# Designing a minibinder against a GIY-YIG domain-containing protein

The target is a GIY-YIG domain-containing protein from the Patescibacteria group, possibly a single domain of it.

Target sequence: MEGCVYILNTANGNKYIGSTINIERRYNEHAAGKVFSTKNKLPVTLIAFRKFSDVREAAMWEKKYKRSHGQLERDLKKGILVLTPQSKLRPDALPAGQSPLGGARP

Starting binder sequence: SIMRAEYRLRIKGKPRIYVAEVHELQKDYFMVSVFLVDENGRRRPLQVKFLEGASKEEAKREGRKLFKKWFKKLKKEPGVELVGESFKEQ

Folding the sequences together gives this model.
Amino acid sequence: MEGCVYILNTANGNKYIGSTINIERRYNEHAAGKVFSTKNKLPVTLIAFRKFSDVREAAMWEKKYKRSHGQLERDLKKGILVLTPQSKLRPDALPAGQSPLGGARP
Amino acid sequence: SIMRAEYRLRIKGKPRIYVAEVHELQKDYFMVSVFLVDENGRRRPLQVKFLEGASKEEAKREGRKLFKKWFKKLKKEPGVELVGESFKEQ
């Protein structure tokens, strides 16, 4: 059975790492406040995900990324995970205090 | 994005931007996102949908469908006013 590791940004600025057999259902559960571990950290955005042909391997990589945020950051930079549009966009030479998404304040 | 639809709303008197976007993540693999944007530009996600093996036209159609669906849900609440709109496709 296929599986997926996924990375969320939570409202407090921390990353949340999980695994699932269905990323669409699981993210929508998080977004709706139906997941105990994140319901008090809304809103959550889906930054990236990584597909596996075996959900057990996804669970193993979830543990690896939880144990090593450095490994996660390296794999994100290498393009091993699929980035979503909700991920932080590459910085560009914007005026101070501007976000590529507009509206955000420091 | 290959599609972005916006309604500028007031919800309980506060300005909000209601958005649906469609993005191509990989060839024939799309993400549809529906969300609200508050006055500070912060996003509150409502739903995402992934489309695997779809064409751009199918993905845009699904984006328009979800945009209408969620607006119908939002309109059920009293105090929702449509102030303006915009729509962009590729």
């Amino acid at each position: 059975m296929e599986g997926c590791v996924y990375i969320l940004n939570t409202a407090n600025g921390n990353k949340y790492i999980g695994s699932t057999i269905n990323i669409e259902r699981r993210y929508n559960e998080h977004a709706a406040g139906k997941v105990f571990s994140t319901k008090n950290k809304l809103p959550v955005t889906l930054i990236a995900f990584r597909k596996f042909s075996d959900v057990r391997e996804a669970a193993m990589w979830e543990k690896k990324y939880k144990r090593s945020h450095g490994q996660l950051e390296r794999d994100l930079k290498k393009g091993i995970l699929v980035l979503t549009p909700q991920s932080k966009l590459r910085p560009d030479a914007l005026p101070a205090g501007q976000s590529p998404l507009g509206g955000a304040r420091p | 994005s290959i599609m972005r639809a916006e309604y500028r709303l007031r919800i309980k008197g506060k300005p909000r931007i209601y958005v649906a976007e469609v993005h191509e993540l990989q060839k024939d693999y799309f993400m549809v996102s529906v969300f609200l944007v508050d006055e500070n530009g912060r996003r509150r996600p409502l739903q995402v949908k992934f489309l695997e093996g779809a064409s751009k036209e199918e993905a845009k159609r699904e984006g328009r469908k979800l945009f209408k669906k969620w607006f119908k849900k939002l309109k059920k609440e009293p105090g929702v006013e449509l102030v303006g709109e915009s729509f962009k496709e590729q």

All structures and binding effects described here are computed predictions, not measurements.

## Round 1: P45L

The mutation P45L, in binder strand 4, ranks lower than the starting design. Proline lightly brushes target Y27, A31, P43 and V44. Leucine presses more firmly against Y27 and A31, but the binder moves and its L25 loses target P85. The local gain seems to cost a better fit elsewhere.

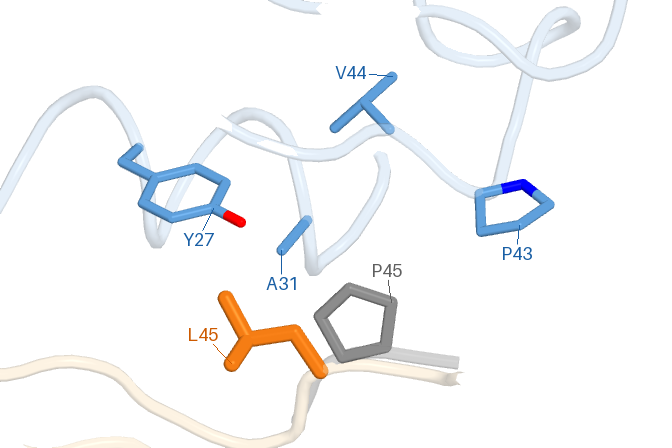
P45L beside target Y27, A31, P43 and V44, with the old side chain in gray, the new one in orange and target residues in blue. These views use one predicted model apiece and draw its polar contacts as dashes; a bond that most other predictions lack is treated as absent in the text.

## Round 2: L25Y

Predicted affinity falls sharply with L25Y in strand 2. Leucine lies against target F49 and P85, whereas the tyrosine variant cannot be placed reliably on the target. This nonpolar patch may lack room for a large ring with a polar tip.

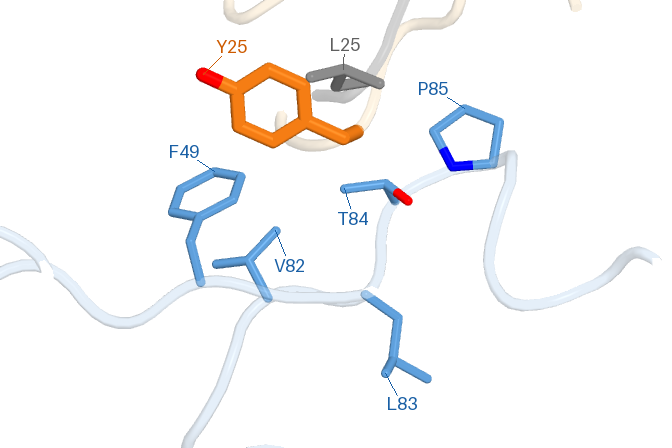
L25Y with target F49 and V82 through P85.

## Round 3: H23Y

H23Y, also in strand 2, is predicted to be harmful. Both rings contact target P85, but with tyrosine the binder settles differently and its Y29 loses target K51. Extra bulk is a plausible cause.

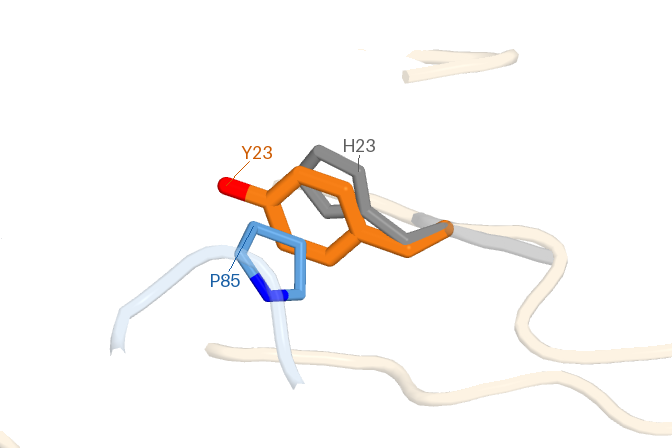
H23Y near target P85, with the old binder superimposed on the new pose.

## Round 4: S33E

With S33E in strand 3, the design ranks lower. Serine only grazes target Q86, while glutamate reaches it with a hydrogen bond. However, the binder is displaced and its L25 parts from target P85, which may outweigh the new bond.

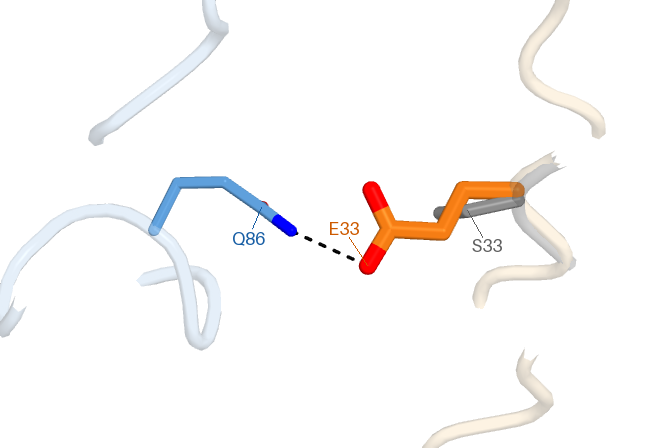
S33E and target Q86.

## Round 5: V48K

V48K in strand 4 is predicted to be very harmful. Valine rests against target Y27 and makes a backbone hydrogen bond to target N28. With lysine, no dependable binding arrangement emerges. A long, charged chain is probably a poor substitute for compact valine, which favors strands.

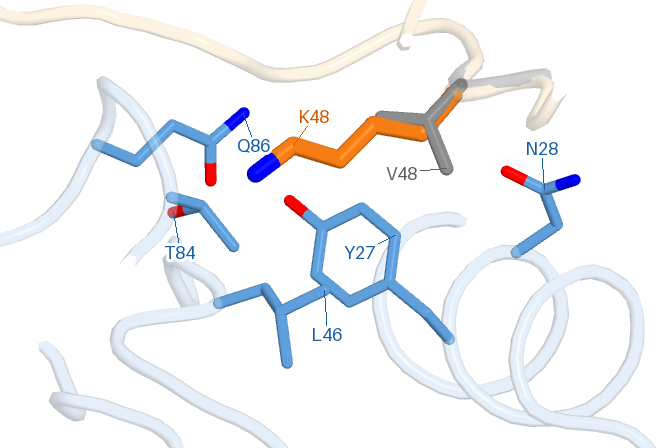
V48K superimposed on the earlier design's pose, with target Y27, N28, L46, T84 and Q86.

## Round 6: H23N

Predicted affinity rises with H23N, and this variant replaces the starting sequence as the working design. Asparagine keeps histidine's contact with target P85. The binder repositions so that its R42 meets target P43 and its R43 meets target Q86, although its L25 loses P85. Taken with H23Y, this suggests that a smaller side chain here lets the binder seat better.

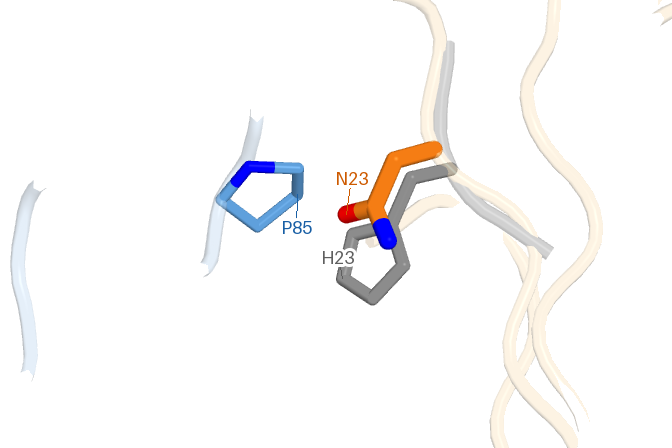
H23N beside target P85.

## Round 7: V48M

V48M ranks far lower than the working design. Methionine preserves the contact with target Y27 and the backbone bond to target N28. Binder P45 gains target A31, while binder F50 loses its packing against target E24. These small changes do not explain so large a drop, but both substitutions at 48 point to a preference for a short, branched side chain.

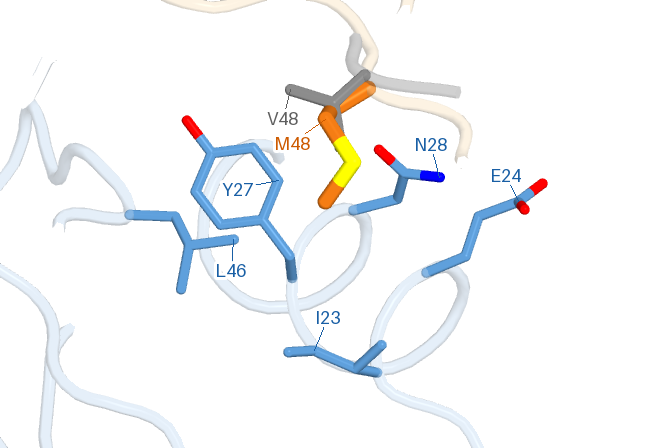
V48M among target I23, E24, Y27, N28 and L46.

## Round 8: K49F

K49F in strand 4 makes predicted affinity fall steeply. Lysine lies alongside target E24, and phenylalanine leaves the binder's placement uncertain. A flexible, positive side chain presumably suits this acidic neighbor better than a hydrophobic ring does.

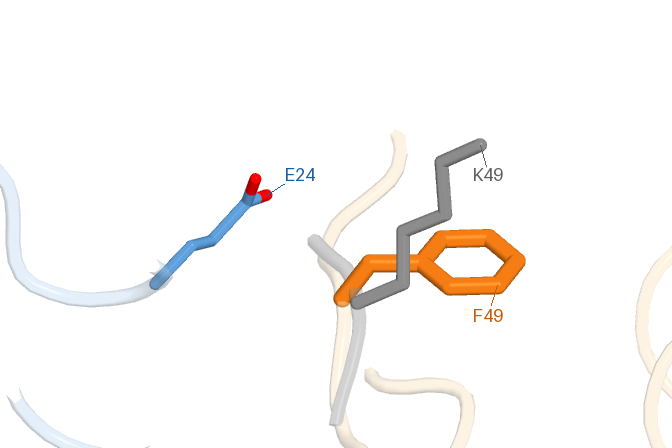
K49F next to target E24.

## Round 9: F50M

F50M in strand 4 is predicted to be helpful and joins H23N in the working design. Phenylalanine contacts target I23, E24, L46 and F49. Methionine retains E24 and F49, along with the backbone hydrogen bond to E24. Elsewhere, binder Y29 loses a hydrogen bond to target K51, and binder K49 loosens from E24. A flexible nonpolar chain may fit with less strain, though the contacts alone do not account for the gain.

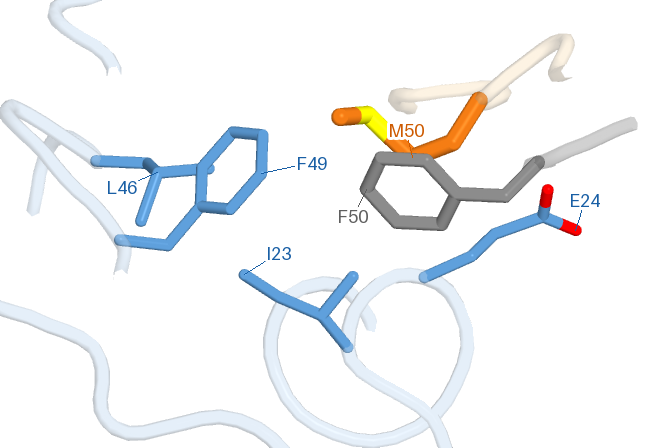
F50M with target I23, E24, L46 and F49.

## Round 10: K49G

The K49G variant ranks lower. Lysine now only skims target E24, as does glycine. The binder moves, bringing its R43 to target L89 and its M50 to target I23, but separating its P45 from target Y27. Glycine may make the strand too flexible, so lysine could matter even with little direct contact.

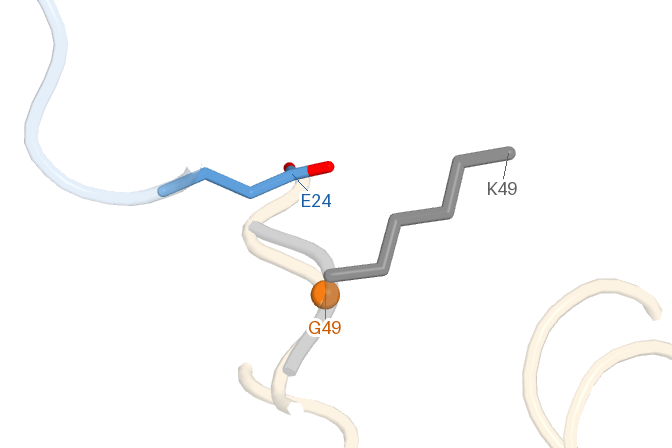
K49G and target E24.

## Round 11: L25A

L25A is predicted to be strongly harmful. In the working design, leucine nestles against target F49 and V82, while alanine yields no trustworthy model of the complex. Since tyrosine also fares badly, this site appears to need a nonpolar side chain of intermediate size.

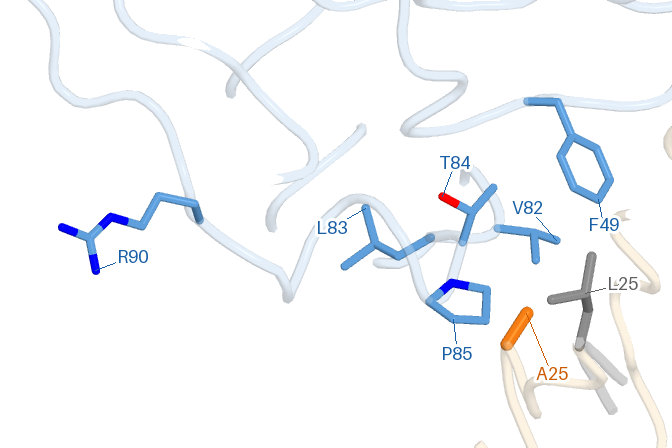
L25A with target F49, V82 through P85, and R90.

## Round 12: R8W

Predicted affinity falls with R8W in strand 1. Arginine has no consistent partner on the target, whereas tryptophan reaches target P100. Binder R43 also gains a salt bridge to target D92, and binder K49 regains target E24. These added contacts leave the decline unexplained.

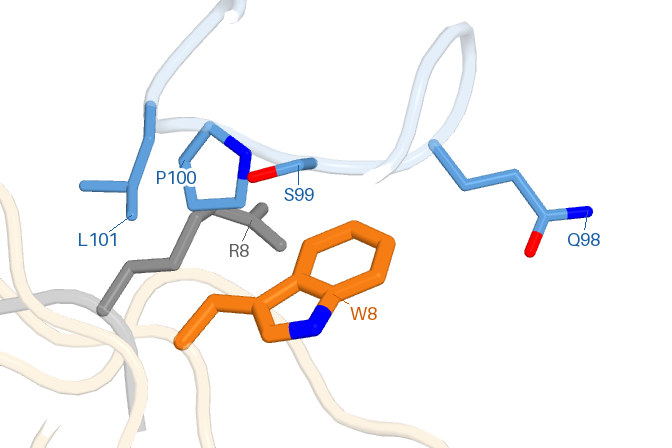
R8W near target Q98, S99, P100 and L101.

## Round 13: R44W

R44W in strand 4 ranks higher and is carried into the working design. Arginine makes no lasting contact, but tryptophan lies against target L42, P43 and the loop stretch G97, Q98, S99 and P100. As the binder adjusts, its R16 meets target P100 and its L36 meets target P100 and L101. The broad indole ring probably offers both target loops a shared surface.

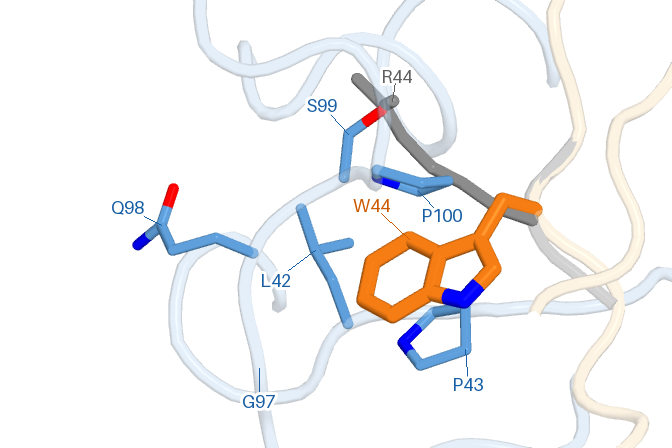
R44W with target L42, P43 and G97 through P100, with the old binder superimposed on the new pose.

## Round 14: M50K

With M50K, predicted affinity falls a long way. Lysine keeps methionine's contacts with target E24 and F49, including the backbone bond, and adds target I23. Binder E21 gains a hydrogen bond to target Q86, but binder Q26 and Y29 lose target V82 and K51, respectively. The likely cost is a charge placed against a largely hydrophobic patch, even with E24 nearby.

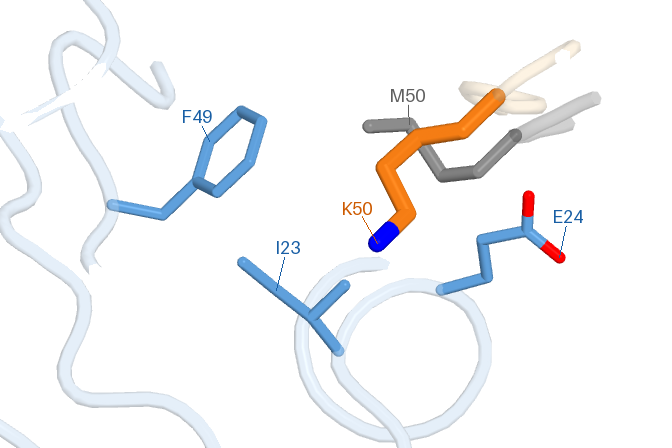
M50K beside target I23, E24 and F49.

## Round 15: L74I

L74I, in the binder's helix, is predicted to be harmless but brings no clear gain, so leucine stays. Both isomers contact target L101, which suggests that either nonpolar shape serves.

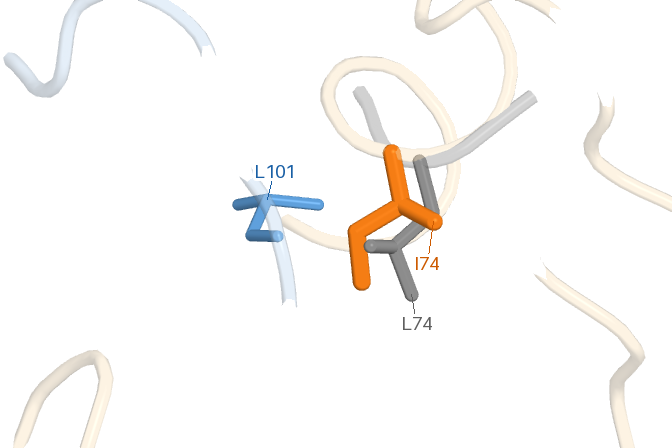
L74I and target L101.

## Round 16: E77Q

The loop mutation E77Q ranks about level with the working design and is not kept. Glutamate sits against target A104, while glutamine only brushes A104 and target L101. Neither the charge nor the closer contact seems important.

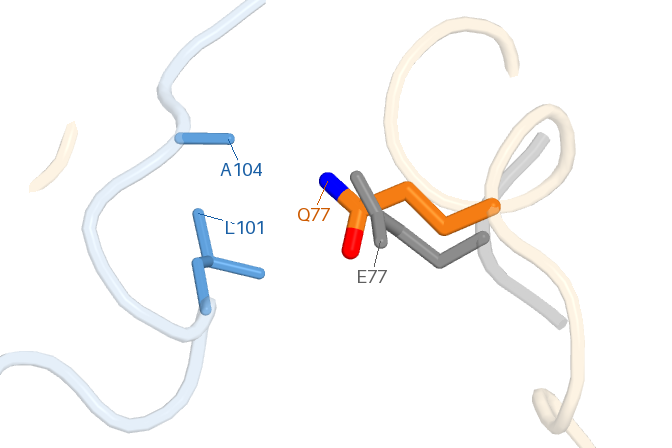
E77Q near target L101 and A104.

## Round 17: Q47D

Predicted affinity is essentially unchanged by Q47D in strand 4, and glutamine remains. Aspartate turns a glancing contact with target N28 into a hydrogen bond. Meanwhile, binder R42 trades its salt bridge to target D92 for simple packing and loses its hydrogen bond to the backbone of target L94. The gains and losses may cancel.

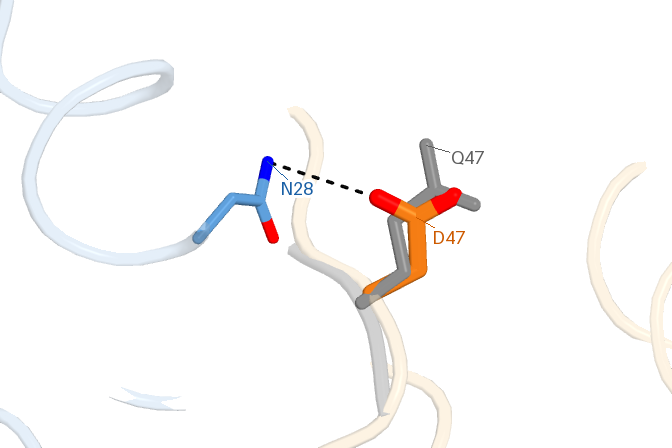
Q47D beside target N28.

## Round 18: E21D

E21D in strand 2 is predicted to be neutral and is not adopted. Glutamate just reaches target Q86, and the shorter aspartate has no persistent partner. That faint contact appears to contribute little.

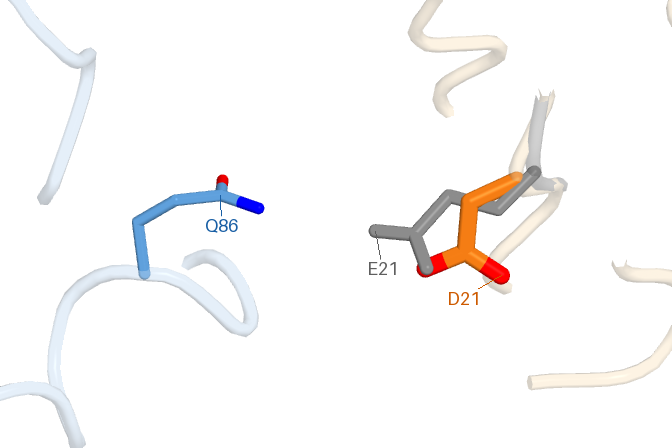
E21D with target Q86.

## What this target wants from a binder

The best design overall carries H23N, F50M and R44W. It ranks far higher than the start, and its interface is predicted with confidence.

Final binder sequence: SIMRAEYRLRIKGKPRIYVAEVNELQKDYFMVSVFLVDENGRRWPLQVKMLEGASKEEAKREGRKLFKKWFKKLKKEPGVELVGESFKEQ

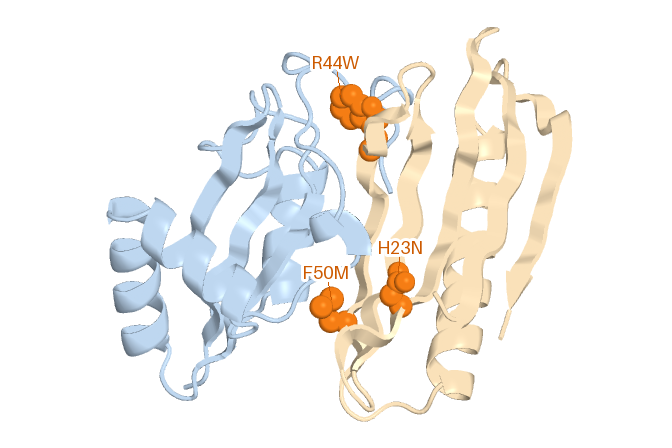
The final complex, with the target in pale blue, the binder in pale orange and the side chains from H23N, R44W and F50M as orange spheres.

The predictions favor an interface built around binder strand 4. A broad aromatic, W44, spans target L42, P43 and the G97 to P100 loop. Compact P45 and V48 suit the target helix around Y27, and flexible, uncharged M50 suits the surface at target F49. The backbones of binder V48 and M50 bond to target N28 and E24, and between them lysine is preferred at 49. On binder strand 2, the predictions favor small N23 against target P85 and medium-sized, nonpolar L25 against target F49 and V82.

Binder R42 and E52 add modelled salt bridges to target D92 and K51, and binder Y29 and L36 add packing, though no mutation tests these positions. Conservative changes at binder 21, 47, 74 and 77 make little difference.

The predictions argue most strongly against enlarging or shrinking L25, lengthening V48, placing phenylalanine at 49 or putting a positive charge at 50. They also disfavor R8W, H23Y, S33E, P45L and K49G. Several of these variants gain contacts and still rank lower, so a new contact is best judged by how the whole binder fits.